Designing a nanobody against a Dps family protein

The target is a DNA-binding ferritin-like protein (Dps family) from Actinomycetes, possibly a single domain of it.

Target sequence: MSALIEKVVGDIGEKKRWQQYRARVRELPPGHRTAVEALERYLLRRGAITEGGVLVDLHEELVGTFEQAASRGTPIGEVVGADPVRFAEVLLGGYAAGEWIAGERQRLVAAFAAAQAQDGAAS

Starting nanobody, numbered sequentially rather than by an antibody scheme: EVQLQASGGGLVQAGGSLRLSCAASRSILNILLSGWYRQAPGKQRELVASINSRGYTYYPDSVKGRFAISRDNAENTVYLQMNSLKPEDTAVYYCNTVAASYREFWGQGTQVTVSS

However plausible they seem, all the structures and binding effects described here are computed, not measured.

1. Problem: The binder's CDR1 takes two changes, N to Q at position 30 and L to F at position 33. N30 only grazes target Q68, and L33 lightly touches target V90 and G94. How does this design compare with the start? Solution: It ranks far worse and is dropped. It cannot be placed reliably on the target, so no contacts show which change is responsible.

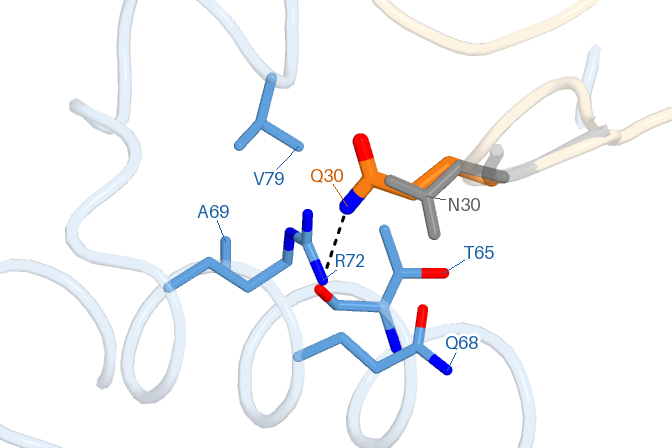
N to Q at position 30 near target Q68, A69 and R72, with the old side chain gray, the new one orange and target residues blue. Dashes in these pictures mark polar contacts in a single prediction; the text goes by what most predictions agree on, which may be fewer bonds.

2. Problem: L to F at position 33, beside target V90 and G94, now comes with R to G at position 54 in CDR2. Binder R54 forms salt bridges with target D57 and E60 and rests against Y95, though it lies near the target's positive R17. What happens? Solution: Computed binding goes down sharply, and the starting design stays. The pose becomes uncertain. Losing the salt bridges is a plausible cause, but the bulkier residue 33 could also be responsible.

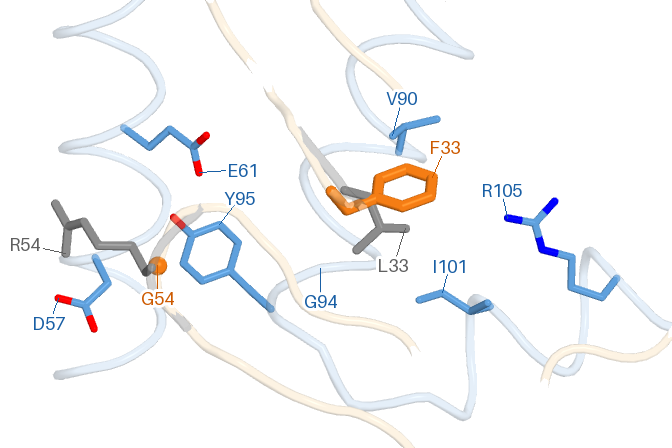
R to G at position 54 and L to F at position 33, laid onto the earlier pose near target D57, V90, G94 and Y95.

3. Problem: Binder N52 in CDR2 hydrogen bonds to the backbone of target G94. Binder Y102 in CDR3 hydrogen bonds to target D83 and leans on R86. What follows from N to D at position 52 with Y to F at position 102? Solution: Predicted binding is far weaker, and neither change is kept. No dependable pose emerges. Both changes remove a hydrogen bond donor, and one adds negative charge near an acidic surface, but their effects cannot be separated.

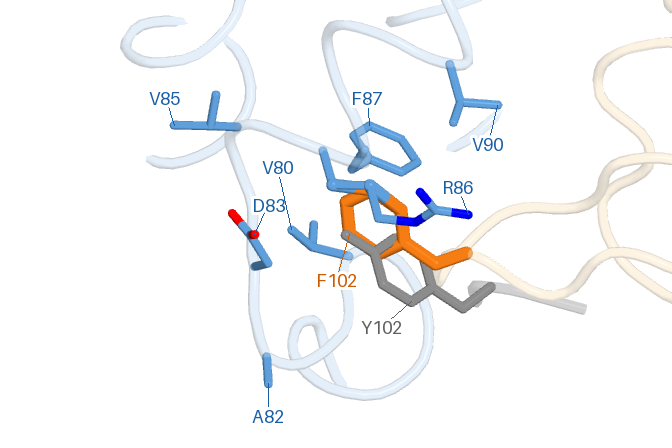
Y to F at position 102, with target V80, D83, R86 and F87.

4. Problem: Binder L33 makes only light contact with target V90 and G94. What does L to D at position 33 do alone? Solution: It is predicted to be very harmful, so leucine stays. The binder has no trustworthy placement. Aspartate probably pays a price for shedding water beside a nonpolar patch, or disturbs CDR1 itself. A residue can matter even when it hardly meets the target.

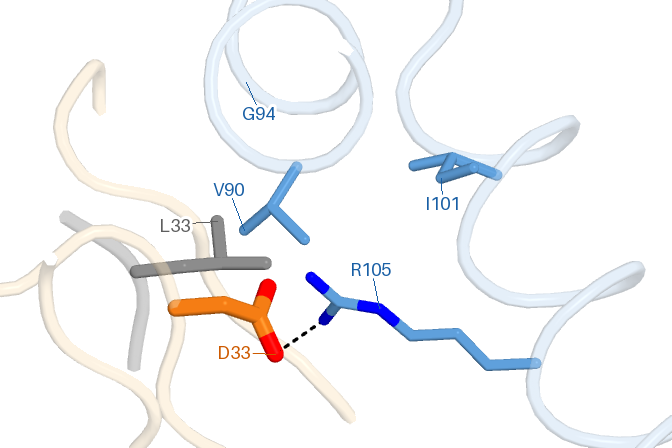
L to D at position 33, with target V90, G94, I101 and R105.

5. Problem: In CDR3, the hydroxyl of binder S101 bonds to the backbone of target E78, while its own backbone bonds to that of target V79. How does S to A at position 101 fare? Solution: It is predicted to be harmless but brings no gain, so the starting design stays. The hydrogen bond to target E78 goes and the one to V79 survives, suggesting that the hydroxyl contributes little.

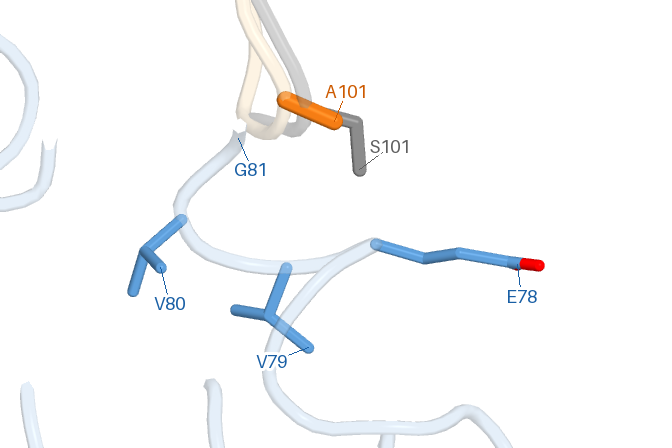
S to A at position 101, with target E78, V79, V80 and G81.

6. Problem: Binder R54 pairs with the acidic D57 and E60 on a target helix. What is the effect of R to Y at position 54? Solution: The design is predicted to bind more weakly and is set aside. Its pose is too uncertain to read. Tyrosine offers bulk but cannot form salt bridges, so arginine's charge probably matters, despite the nearby target R17.

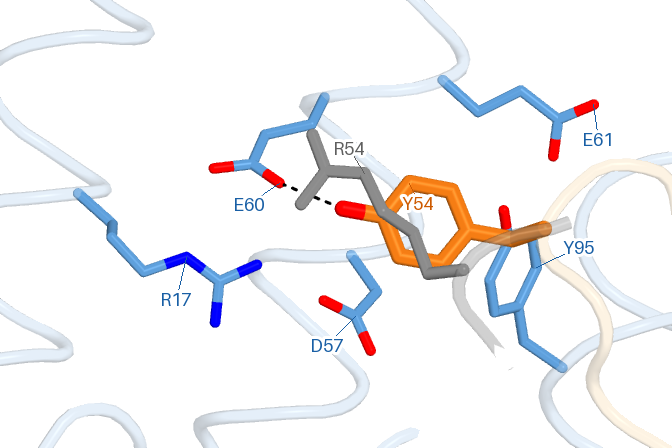
R to Y at position 54, with target R17, D57, E60 and Y95.

7. Problem: S to P at position 53 in CDR2 accompanies S to A at position 101. Binder S53 hydrogen bonds to target E61, and S101 to the target backbone at E78 and V79. Where does the pair rank? Solution: It ranks about level with the start and is not adopted. Binder P53 just brushes target E61. Binder A101 rests on target E78 and keeps the backbone bond to V79, which binder A100 now also touches. Neither hydroxyl appears essential.

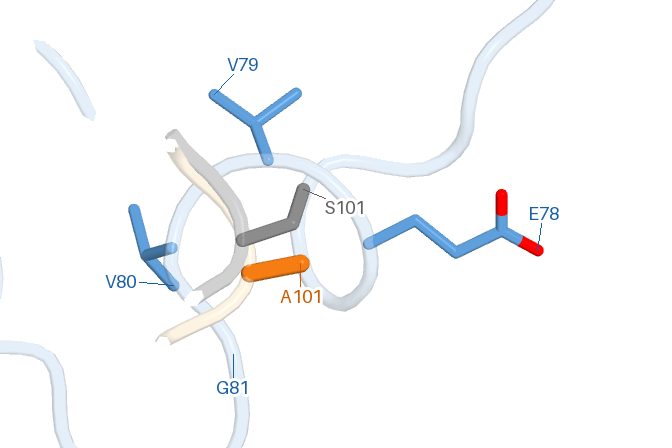
S to A at position 101, beside target E78 through G81.

8. Problem: Binder L29 in CDR1 makes glancing contact with target R72. What comes of L to D at position 29? Solution: Computed binding is essentially unchanged, and leucine stays. Binder D29 does form a salt bridge with target R72. That attraction may only repay the cost of drawing both charges away from water.

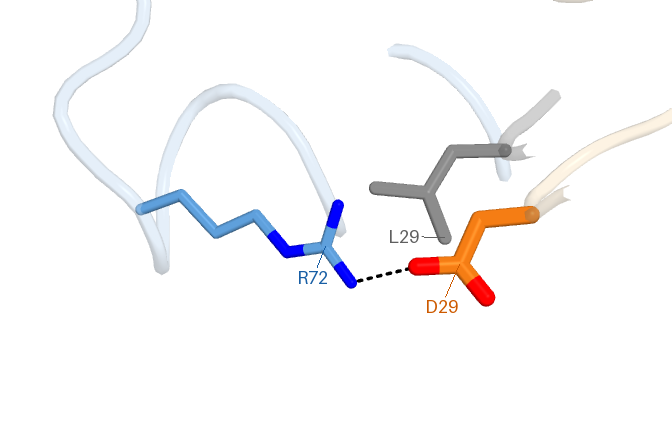
L to D at position 29, with target R72.

9. Problem: N to F at position 30 is combined with S to A at position 101. Binder N30 skims target Q68, and S101 bonds to the target backbone at E78 and V79. How does computed binding respond? Solution: It goes up, making this the best design so far, and both changes carry forward. Binder F30 lies against target Q68, A69 and T74, and A101 retains the bond to target V79. Elsewhere, binder R54 gains contact with target E61, and binder A100 with target V79. Since the alanine alone is neutral in design 5, the gain likely comes from the ring covering surface that asparagine leaves open.

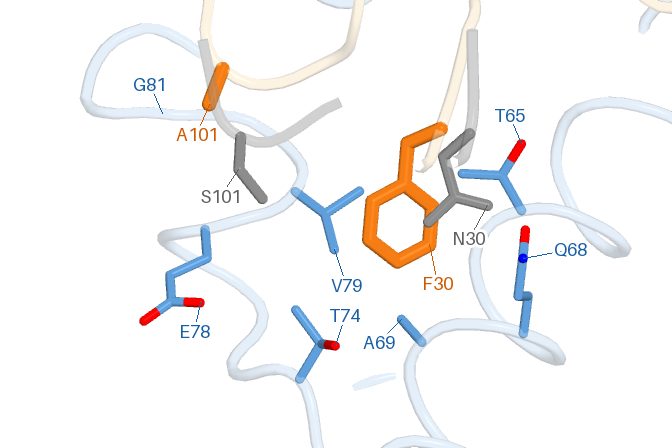
N to F at position 30 and S to A at position 101, with target Q68, A69, T74, E78 and V79.

10. Problem: Binder S53 hydrogen bonds to target E61, and binder A101 bonds backbone to backbone with target V79. What do S to E at position 53 and A to Y at position 101 do? Solution: The design ranks worse than the best design so far and is discarded. Binder Y101 keeps the backbone bond and adds contact with target G77, E78 and G81. Binder E53 scarcely meets target E61, and binder R54 loses its contact there. Repulsion between the glutamates is a reasonable guess, although the tyrosine may share the blame.

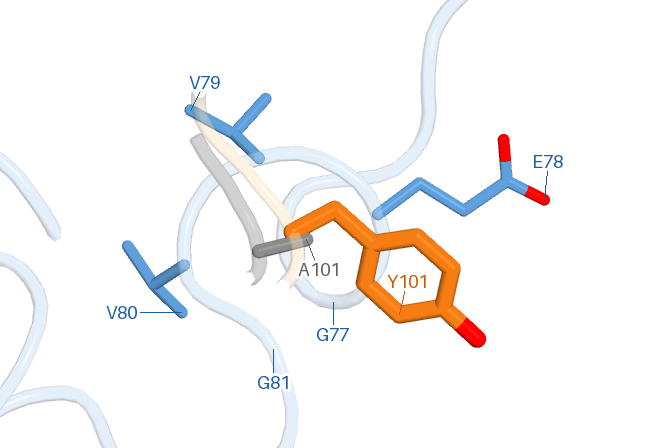
A to Y at position 101, with target G77, E78, V79 and G81.

11. Problem: Binder Y58 in CDR2 sits against target G98 and E99. Does Y to N at position 58 alter predicted binding? Solution: It stays about the same, and the change is not kept. Binder N58 touches target A96 instead, so an aromatic ring seems unnecessary here.

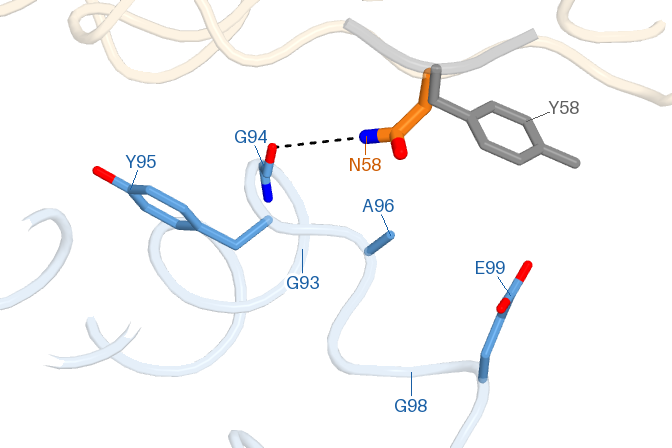
Y to N at position 58, with target A96, G98 and E99.

12. Problem: Binder Y56 in CDR2 nestles against target V54, D57 and Y95 and hydrogen bonds to D57. How does Y to I at position 56 fare? Solution: Predicted binding is weaker, so tyrosine stays. Binder I56 still touches target D57 and Y95 but loses V54 and the hydrogen bond. Binder N52 moves from target G94 to E61, binder R54 leaves target Y95, and binder F30 gains target R72. The tyrosine's reach and hydroxyl probably help seat the whole of CDR2.

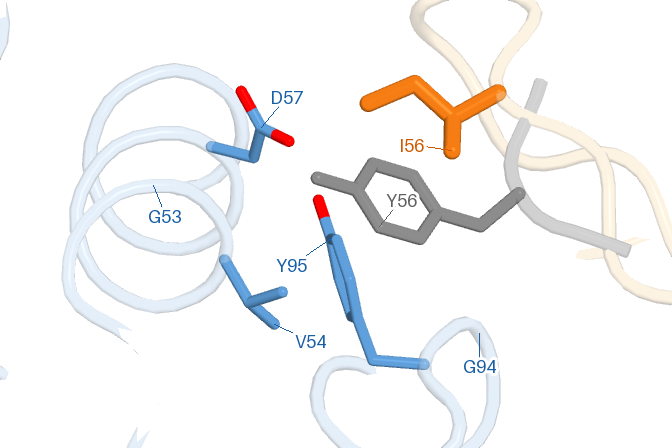
Y to I at position 56, with target V54, D57, G94 and Y95.

13. Problem: Binder S53 donates a hydrogen bond to target E61. What happens with S to Y at position 53? Solution: The change is predicted to be harmless, without an advantage, and is left out. Binder Y53 lies against target E61 in place of the bond, while binder R54 loses contact with that glutamate. As with proline, the position seems tolerant of an uncharged replacement.

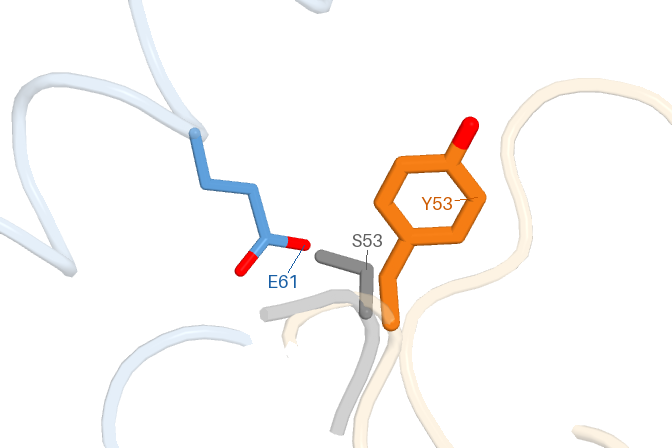
S to Y at position 53, with target E61.

14. Problem: Binder I31 in CDR1 has only marginal contact with target E61. What does I to L at position 31 do? Solution: The design ranks about the same, and isoleucine stays. Leucine's contact is equally faint, so exchanging these similar side chains probably alters little at the interface.

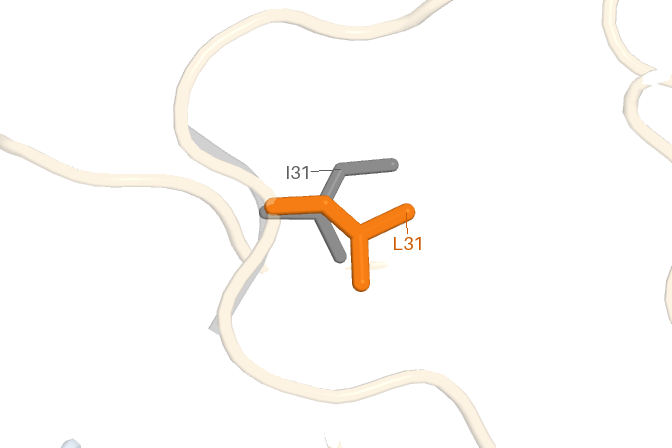
I to L at position 31, with no target residue close enough to be drawn.

15. Problem: Binder N52 hydrogen bonds to the backbone of target G94 and fits against G94 and Y95. What follows from N to L at position 52? Solution: Computed binding goes down steeply, and the change is rejected. No reliable pose is found. Leucine is similar in size but its side chain cannot hydrogen bond, which suggests that the amide matters. Design 3, where aspartate also lacks the donor, fits that reading.

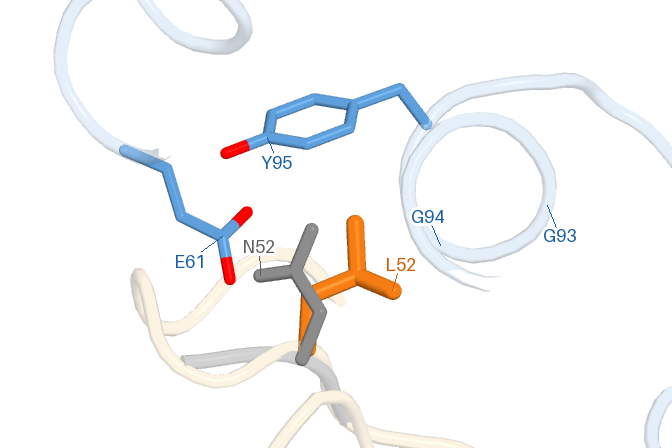
N to L at position 52, laid onto the earlier pose near target E61, G94 and Y95.

16. Problem: Binder Y102 now hydrogen bonds to the target backbone at V80 and D83 and touches G81, D83 and R86. How does Y to W at position 102 compare? Solution: It is predicted to be harmful and is dropped. Binder W102 contacts target G81, A82, D83 and R86 but makes neither hydrogen bond. The larger ring may fit this loop poorly, with nothing to make up for the lost bonds.

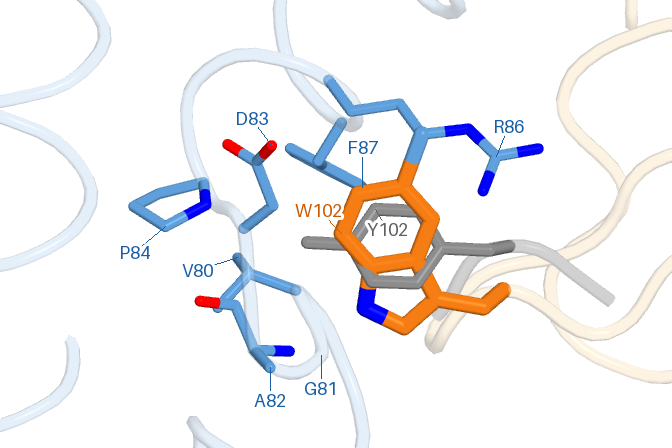
Y to W at position 102, with target G81, A82, D83 and R86.

17. Problem: Binder A100 in CDR3 rests against target V79. What is the effect of A to G at position 100? Solution: It is predicted to be helpful and joins the best design so far. Binder G100 only brushes target E78 and V79, while binder F30 now reaches V79. Removing the methyl group may make room for that ring, or glycine may let CDR3 adopt a more comfortable shape.

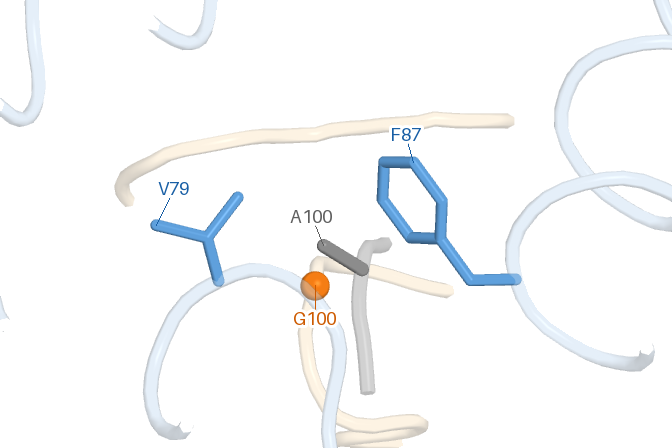
A to G at position 100, with target V79 and F87.

18. Problem: L to K at position 32 in CDR1 comes with Y to F at position 56. Binder L32 lies against target F87 and V90, and Y56 contacts target V54, D57 and Y95, hydrogen bonding to D57. How does the design rank? Solution: It ranks far worse, and neither change carries forward. Its placement is unresolved. A charge on the hydrophobic patch is a likely cause, but the lost hydroxyl at position 56 may contribute.

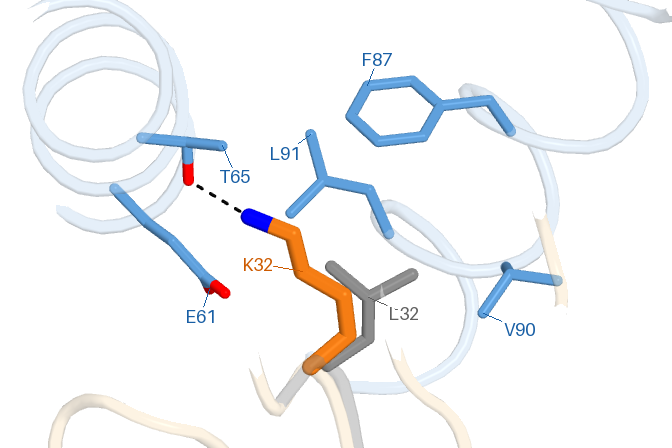
L to K at position 32, with target F87, V90 and L91.

19. Problem: Binder Y102 bonds to the target backbone at V80 and D83 and contacts G81, D83, R86 and F87. What comes of Y to L at position 102? Solution: The design is predicted to bind more tightly, and the change is kept. Binder L102 gives up the hydrogen bonds and settles against target R86, F87 and V90. Unlike tryptophan, it engages the helix's hydrophobic face, which apparently more than repays the loss.

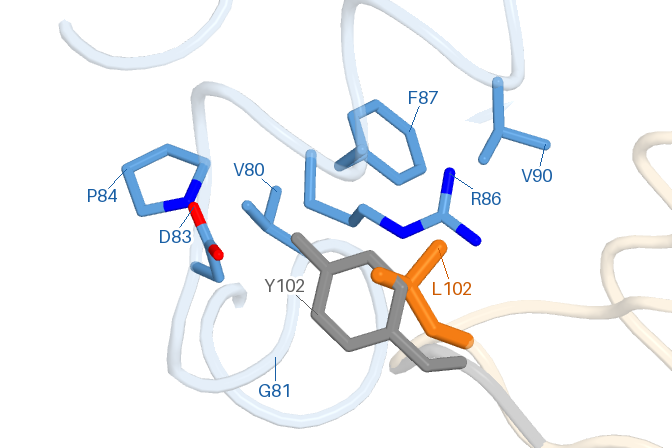
Y to L at position 102, with target D83, R86, F87 and V90.

Design 19 is the best overall, ranking far better than the start, with a confidently predicted interface. It carries N to F at position 30, A to G at position 100, S to A at position 101 and Y to L at position 102.

Final sequence: EVQLQASGGGLVQAGGSLRLSCAASRSILFILLSGWYRQAPGKQRELVASINSRGYTYYPDSVKGRFAISRDNAENTVYLQMNSLKPEDTAVYYCNTVAGALREFWGQGTQVTVSS

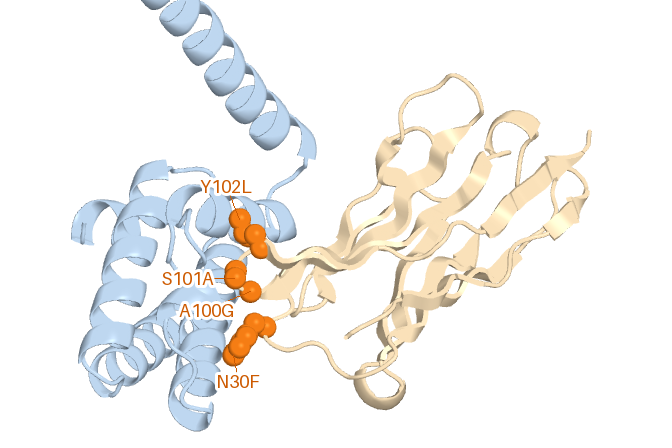
The whole final complex, with the target pale blue, the binder pale orange and side chains that differ from the start as orange spheres.

Against this target, the predictions favor hydrophobic contact from CDR1 and CDR3: an aromatic ring at binder position 30 against target T65, Q68, A69 and T74, and leucines at 32 and 102 against target F87 and V90. They favor glycine at binder position 100 and accept serine or alanine at 101, whose backbone bonds to target V79. In CDR2 they favor polar partners: an amide at 52 for the backbone of target G94, arginine at 54 for target D57 and E60, and tyrosine at 56 for target V54, D57 and Y95. Binder positions 29, 31, 53 and 58 allow some variation.

The predictions argue against aspartate at binder position 33, leucine at 52, loss of the positive charge at 54, isoleucine at 56 and tryptophan at 102. Lysine at 32, phenylalanine at 33, aspartate at 52 and glutamate at 53 are also suspect, though each appears only alongside another change.